Point mutations in an antibody Fv directed at the molybdopterin synthase sulfur carrier subunit

The target is the molybdopterin synthase sulfur carrier subunit from Alphaproteobacteria: MIKILYFGRLRENVGRREETLAMPEDVTTISALKQWLNTEHELDGALQDPSVKTMVNQTLVHGDVALSGDEEVGFLPPVGGG

The starting Fv, with its heavy and light chains each numbered sequentially, is: VH: QVQLVQSGAEVKKPGSSVKVSCKASGGLSDDDYIHWVRQAPGQGLEWMGIIMLEIGRTYYNQRFKGRVTITADESTSTAYMELSSLRSEDTAVYYCARSSLSEDPEFGIDVWGQGTLVTVSS VL: DIVMTQTPLSLSVTPGQPASISCRSSQSFDDEDGDIMVHWYLQKPGQSPQLLIYEGSKRASGVPDRFSGSGSGTDFTLKISRVEAEDVGVYYCMQSLQIKRTFGQGTKLEIK

The predicted pose of the binder on its target:
């Protein structure tokens, strides 16, 4: 089971602070997970904004990374400018 | 500007617990992350844990093996750190400190409390 | 855990002279697309730590421009172009790549 945490306004966009789910078929990377979540929750591409930071197992990651399906993934919005 | 004001110094016996408070004068918001960091006499800084109010989560340094509990009361703008099963090596100054997700420095710790000396002596 | 190793652990500087403090991490910080998650603090005698430099090179509010930070990968540097008496204290680097923050051992700066 993968655990997902939504920070800041992303929490409001999704309507929850966290969720736990079995890894969907054909979802093996952060990029694929973002695409699946955007569709599943009708987020209008919110998670694909390049300024959204991704945390995997309590560590910030850059770029696309592989997922085993048991990680904790956090999505953090960009620093707000006002 | 936010200020963090901590409770006063404490002297404790081994095996007991201590609970240190940290009041934020400007209030605590969901975007505020409160860290606890300690410094033993003559030594460096050691991160103990963090409370992230917006997601209702706390994360701890495993070195303390479940002896640390961090909580917050938003109605009083106060964070707390409780350390149980005290040992003499827990003698240190304990700091609360803040980082914010919504402004720079986003991940840096920018505001520190004045520190609370906890002395553990038999 | 990410280990942050500072060198030197102690230095004495004649007022007006430059100083340089190194911080090396046990993991490479991949910063090609993002912010450098290394920060520098000064703890003056008898005081709480205060933020000097964040995200590798950005000065915190009120920090004089004689303080500068640089680095990438595993190697990060704090420089003081001209040391003044008020700069005495212990300098720490810290990483925020992980939720668990870790600090360097500290570098004590003294005036000759």
């Amino acid at each position: 089971m993968i655990k997902i945490l939504y920070f800041g306004r992303l929490r409001e966009n999704v309507g929850r602070r966290e969720e736990t789910l079995a890894m969907p078929e054909d979802v093996t990377t952060i990029s694929a997970l973002k695409q699946w979540l955007n569709t599943e929750h009708e987020l209008d591409g919110a998670l694909q904004d390049p300024s959204v930071k991704t945390m995997v197992n309590q560590t910030l990651v850059h770029g696309d990374v592989a997922l085993s399906g048991d990680e904790e993934v956090g999505f953090l919005p960009p620093v707000g400018g006002g | 500007q936010v200020q963090l004001v901590q409770s006063g110094a404490e002297v404790k016996k081994p095996g007991s617990s201590v609970k240190v408070s940290c009041k934020a004068s400007g209030g605590l918001s969901d975007d505020d992350y409160i860290h606890w960091v300690r410094q033993a006499p003559g030594q460096g800084l050691e991160w103990m844990g963090i409370i992230m109010l917006e997601i209702g989560r706390t994360y701890y340094n495993q070195r303390f093996k479940g002896r640390v509990t961090i909580t917050a009361d938003e109605s009083t703008s106060t964070a707390y750190m409780e350390l149980s099963s005290l040992r003499s090596e827990d003698t240190a100054v304990y700091y609360c400190a803040r980082s914010s997700l919504s402004e720079d420095p986003e991940f840096g710790i920018d505001v520190w409390g004045q520190g609370t000396l906890v002395t553990v002596s038999s | 855990d990410i280990v942050m190793t500072q060198t030197p652990l102690s230095l004495s500087v004649t007022p007006g002279q430059p100083a340089s403090i190194s911080c090396r991490s046990s993991q490479s910080f991949d910063d090609e697309d993002g912010d450098i998650m290394v920060h520098w603090y000064l703890q003056k005698p008898g005081q709480s730590p205060q933020l000097l430099i964040y995200e590798g090179s950005k000065r915190a509010s009120g920090v004089p421009d004689r303080f500068s930070g640089s680095g990438s990968g595993t190697d990060f540097t704090l420089k003081i172009s001209r040391v003044e008496a008020e700069d005495v204290g212990v300098y720490y680097c810290m990483q925020s790549l992980q939720i668990k923050r870790t600090f360097g051992q500290g570098t004590k700066l003294e005036i000759k």

All structures and binding outcomes described here are predicted by computation, and none comes from an experiment.

Trial 1. The mutation heavy Y59->H replaces a CDR-H2 tyrosine that rests against target Q58 and hydrogen-bonds to target E72. The predicted effect is strongly negative, and the starting design remains the running best. The variant cannot be placed reliably on the target, so its contacts offer no explanation, although histidine may be too short to do the tyrosine's work.

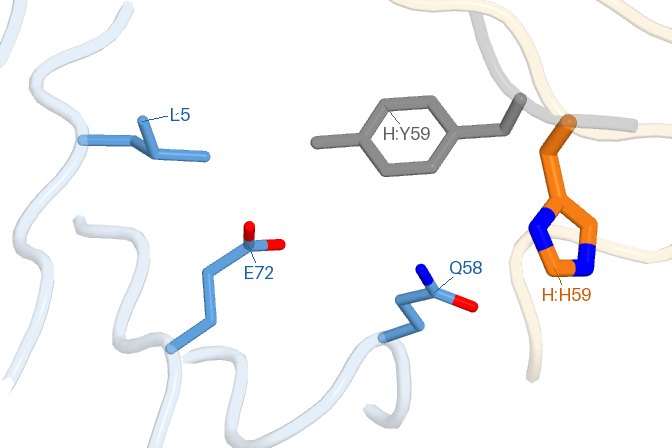
Heavy Y59->H is shown with the old side chain in gray, the new one in orange, and target L5, Q58 and E72 in blue. Only one of the repeated predictions is pictured each time, with dashes for its possible hydrogen bonds; some don't hold up in repeat predictions, and the text doesn't count them.

Trial 2. In CDR-H1, heavy D30->E lengthens an aspartate that only grazes target R11. Predicted binding is essentially unchanged, and the mutation is not kept. Glutamate forms a salt bridge with R11, but the cost of desolvating and ordering the pair may cancel the gain.

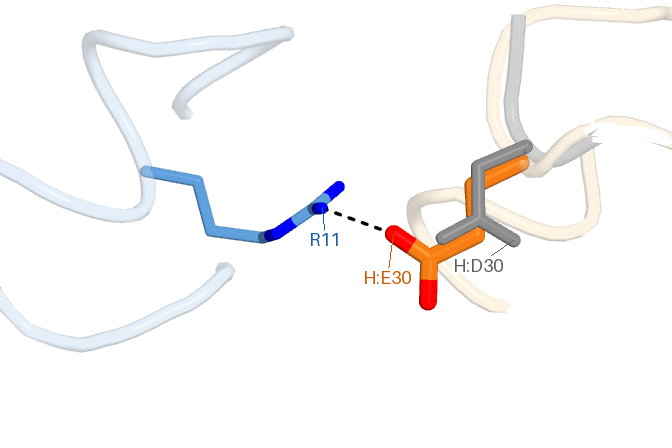
Heavy D30->E is shown beside target R11.

Trial 3. Heavy F107->I removes a CDR-H3 aromatic ring that lies against target K53, L60 and L76. This is predicted to diminish binding, so phenylalanine stays. Isoleucine makes no lasting contact with the target, which suggests that hydrophobicity is insufficient without the reach and breadth of the ring.

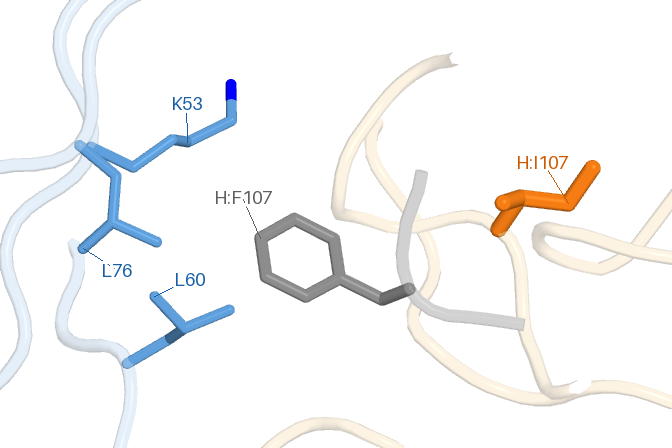
Heavy F107->I appears with target K53, L60 and L76.

Trial 4. Light G34->Y adds a large side chain at a CDR-L1 position with no stable target contact. The predicted effect is neutral, and glycine is retained. The tyrosine merely brushes target H62, probably burying too little surface to matter.

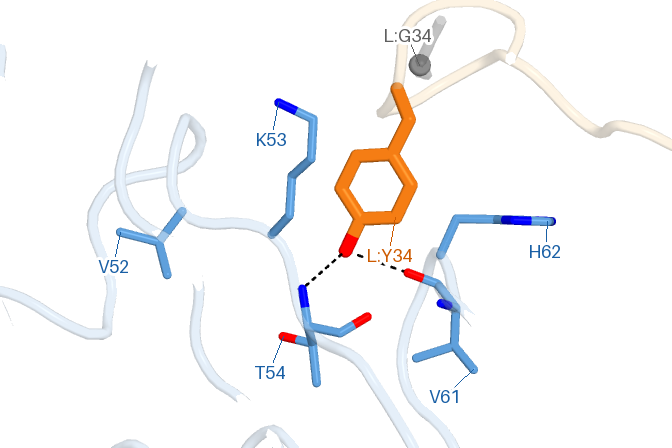
Light G34->Y is drawn with target V52, K53, T54, V61 and H62.

Trial 5. Heavy G56->L alters a CDR-H2 glycine in marginal contact with target R17. The variant is predicted to bind about as well as the running best and is set aside. Leucine does settle against R17, but contact with a flexible, charged side chain may be worth little.

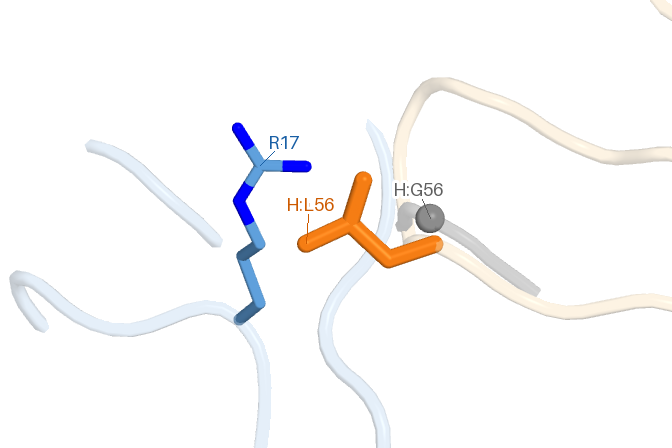
Heavy G56->L is shown beside target R17.

Trial 6. Heavy E106->R reverses the charge of a CDR-H3 residue that forms a salt bridge with target K53 and leans on target V79. The mutation is predicted to boost binding, and the variant becomes the running best. Arginine gives up the bridge, keeps the V79 contact and hydrogen-bonds to the backbone of target P77, while heavy S102 gains a backbone-to-backbone hydrogen bond with target G80. A better hold on the target's C-terminal tail plausibly outweighs the lost charge pair, particularly as K53 has another partner in light D35.

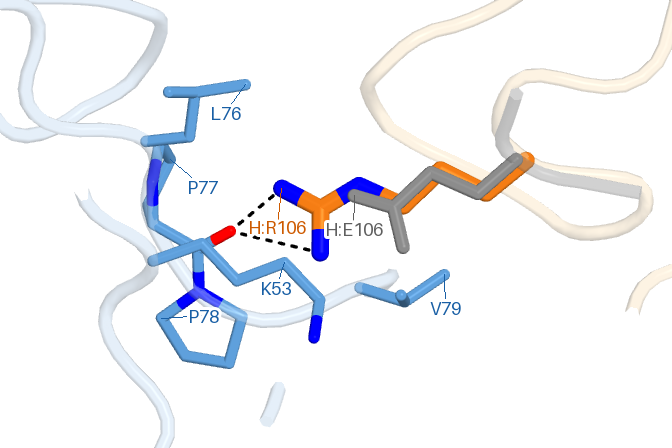
Heavy E106->R appears with target K53 and L76 through V79.

Trial 7. Heavy R57->L replaces a CDR-H2 arginine that lies on target L5 and forms salt bridges with target E18 and E72, close to the like charge of target K3. Predicted binding falls sharply, and arginine is kept. Leucine preserves only the L5 contact. Elsewhere, heavy Y33 leaves target F7, heavy E54 loses a salt bridge with target R11, heavy I55 meets target R17, and light D31 replaces light D30 against target H62. Losing both acidic partners probably costs far more than is gained by relieving repulsion from K3.

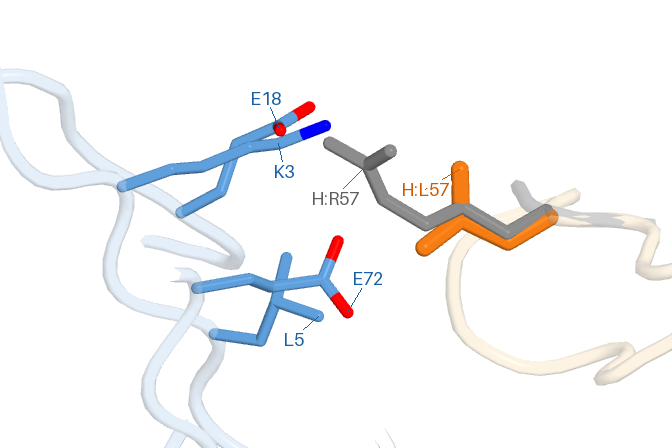
Heavy R57->L is drawn with target K3, L5, E18 and E72.

Trial 8. Heavy D30->E is now made in the design carrying heavy R106, where the aspartate already forms a salt bridge with target R11. No appreciable change in binding is predicted, and the running best stands. Glutamate makes the same bridge, so its extra length seems to add nothing.

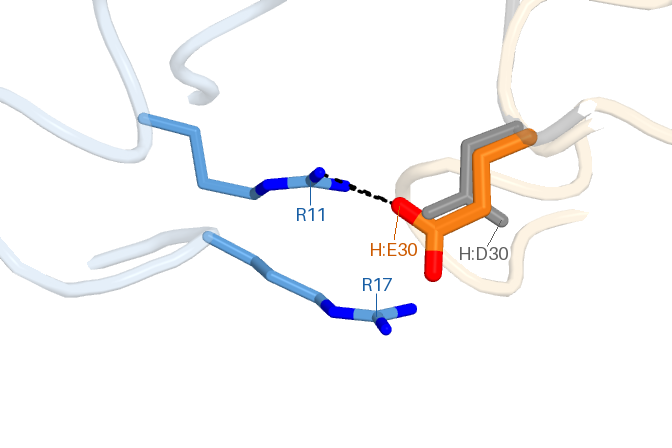
Heavy D30->E is shown with target R11 and R17.

Trial 9. Heavy S102->G removes the side chain of the CDR-H3 residue whose backbone hydrogen-bonds to that of target G80. The predicted effect is neutral, and serine stays. Glycine retains only glancing contacts with target V79 and G80. The hydrogen bond therefore appears dispensable, and is unlikely to be the main source of the gain in trial 6.

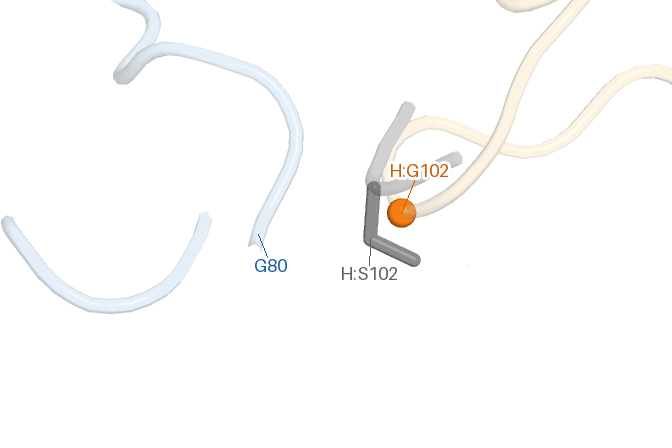
Heavy S102->G appears beside target G80.

Trial 10. Heavy R106->S shortens the residue that touches target V79 and hydrogen-bonds to the backbone of target P77. Here the predicted effect is negative, so arginine is retained. Serine still meets V79 but lacks the P77 bond, and the bridge between heavy E54 and target R11 also disappears. Arginine thus seems to contribute something beyond the removal of glutamate, most likely a hydrogen-bond donor with long reach.

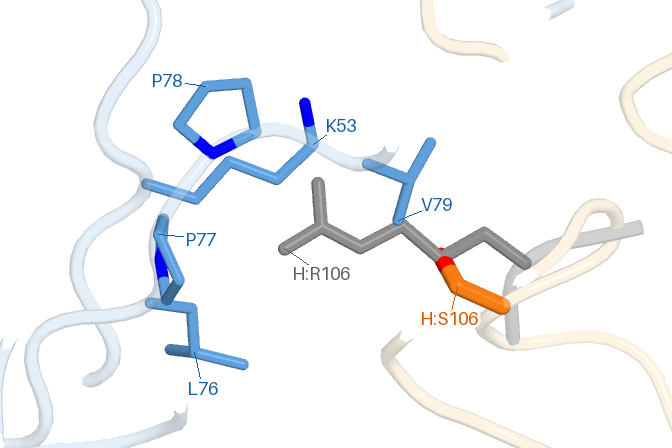
Heavy R106->S is drawn with target K53 and L76 through V79.

Trial 11. Heavy R57->K puts a different cation at the position that contacts target L5, pairs with target E18 and E72, and sits near target K3. Predicted binding holds level, and the mutation is not carried forward. Lysine reproduces all of these except the E72 bridge. Set against leucine, this suggests that a positive charge matters here and that one salt bridge can suffice.

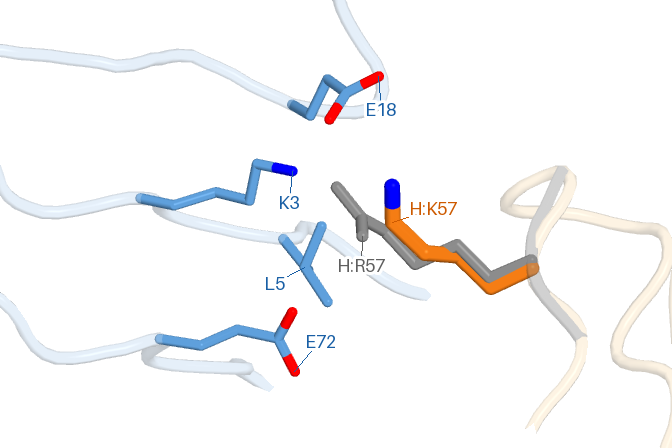
Heavy R57->K is shown with target K3, L5, E18 and E72.

Trial 12. Heavy E54->W replaces a CDR-H2 glutamate that rests on target F7, hydrogen-bonds to the backbone of target G8, and holds target R11 through both a backbone hydrogen bond and a salt bridge. The substitution is predicted to diminish binding and is discarded. Tryptophan lies against target F7, R11 and R17 and makes a backbone hydrogen bond to R17, but the earlier polar contacts are gone. Heavy I55 also parts from F7, and heavy S102 loses its bond to target G80. The bulky ring probably disrupts a snug polar fit that added surface cannot replace.

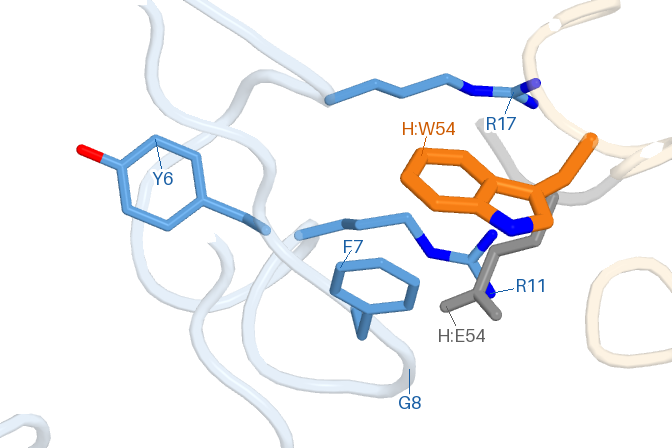
Heavy E54->W appears with target Y6, F7, G8, R11 and R17.

Trial 13. Heavy E54->D trims one methylene from the same glutamate, which engages target F7, G8 and R11. The predicted effect is positive, making this variant the running best. Aspartate keeps the F7 contact and both hydrogen bonds, though not the R11 salt bridge, and heavy L101 gains a contact with target P77. The shorter acid may hold the same hydrogen bonds with less flexibility, letting the binder seat more closely.

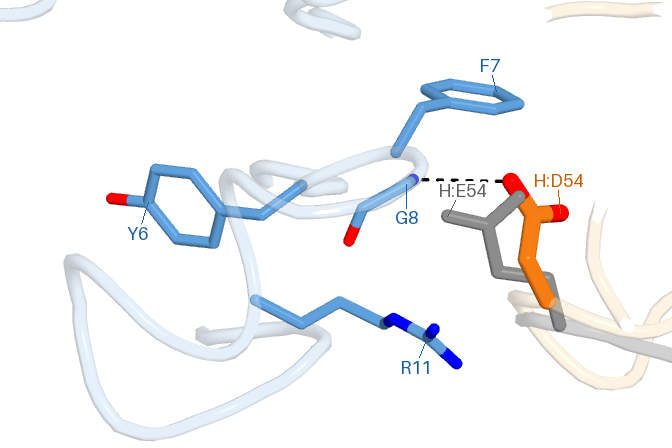
Heavy E54->D is drawn with target Y6, F7, G8 and R11.

Trial 14. Heavy R57->F substitutes an aromatic ring for the arginine that contacts target L5 and bridges to target E18 and E72. This is predicted to diminish binding greatly, leaving the running best unchanged. No dependable bound structure emerges, so the new contacts are unknown. As with leucine, the result is consistent with a need for positive charge beside the two glutamates.

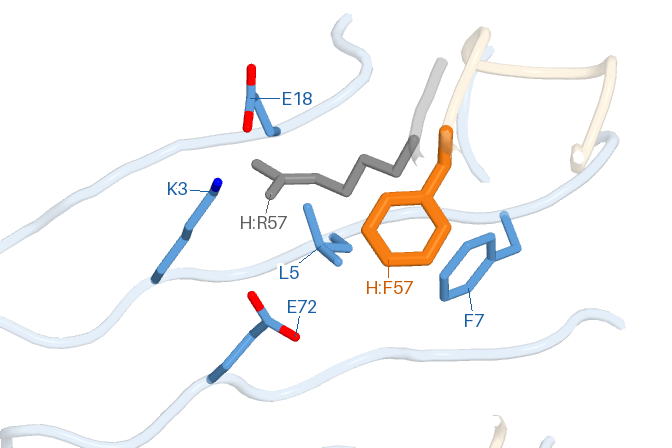
Heavy R57->F is shown with target K3, L5, F7, E18 and E72.

Trial 15. Heavy D30->E is tried alongside heavy D54 and R106, again replacing an aspartate paired with target R11. The predicted effect is negligible, and aspartate stays. Glutamate keeps the salt bridge while approaching the like charge of target E12, and either acid seems to serve about equally well.

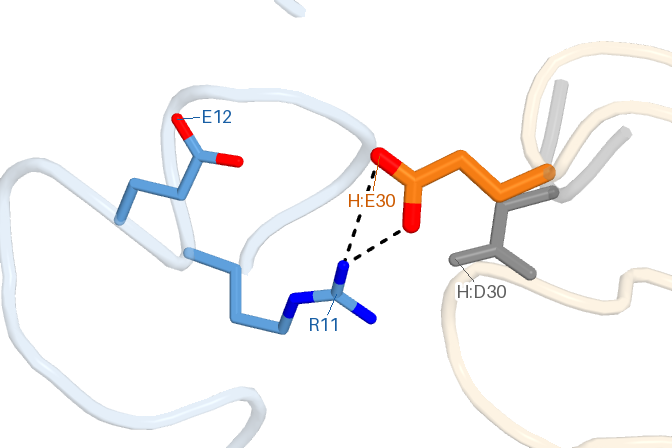
Heavy D30->E appears with target R11 and E12.

The best design overall carries heavy E106->R and heavy E54->D. Its interface is modelled with confidence, and it is predicted to bind far better than the starting Fv.

Its sequence is: VH: QVQLVQSGAEVKKPGSSVKVSCKASGGLSDDDYIHWVRQAPGQGLEWMGIIMLDIGRTYYNQRFKGRVTITADESTSTAYMELSSLRSEDTAVYYCARSSLSEDPRFGIDVWGQGTLVTVSS VL: DIVMTQTPLSLSVTPGQPASISCRSSQSFDDEDGDIMVHWYLQKPGQSPQLLIYEGSKRASGVPDRFSGSGSGTDFTLKISRVEAEDVGVYYCMQSLQIKRTFGQGTKLEIK

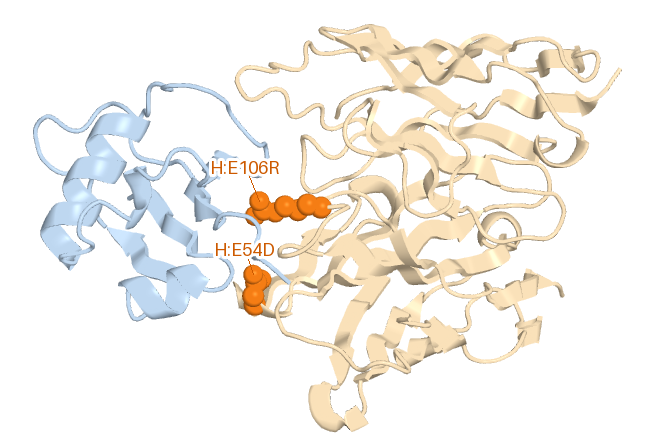
The whole final complex is shown with the target in pale blue, the binder in pale orange, and the side chains that differ from the start as orange spheres.

The predictions favor a binder that combines hydrophobic cover with well-placed polar groups. Heavy M52, I55 and L101 gather around target F7, while heavy F107 spans target K53, L60 and L76, where its ring is preferred to isoleucine. Light L97, Q98 and I99 hydrogen-bond along target Q58 to L60, and light D35 pairs with target K53, although no trial tests these light-chain residues.

Among the polar positions, the predictions favor a short acid at heavy 54 by the backbone of target G8, arginine or lysine at heavy 57 facing target E18 and E72, tyrosine over histidine at heavy 59, and arginine at heavy 106 to reach the backbone of target P77. They argue against uncharged hydrophobic residues at heavy 57, a bulky ring at heavy 54, and serine or glutamate at heavy 106. Little is expected from a longer acid at heavy 30 or added bulk at heavy 56 and light 34, where new contacts leave predicted binding about the same.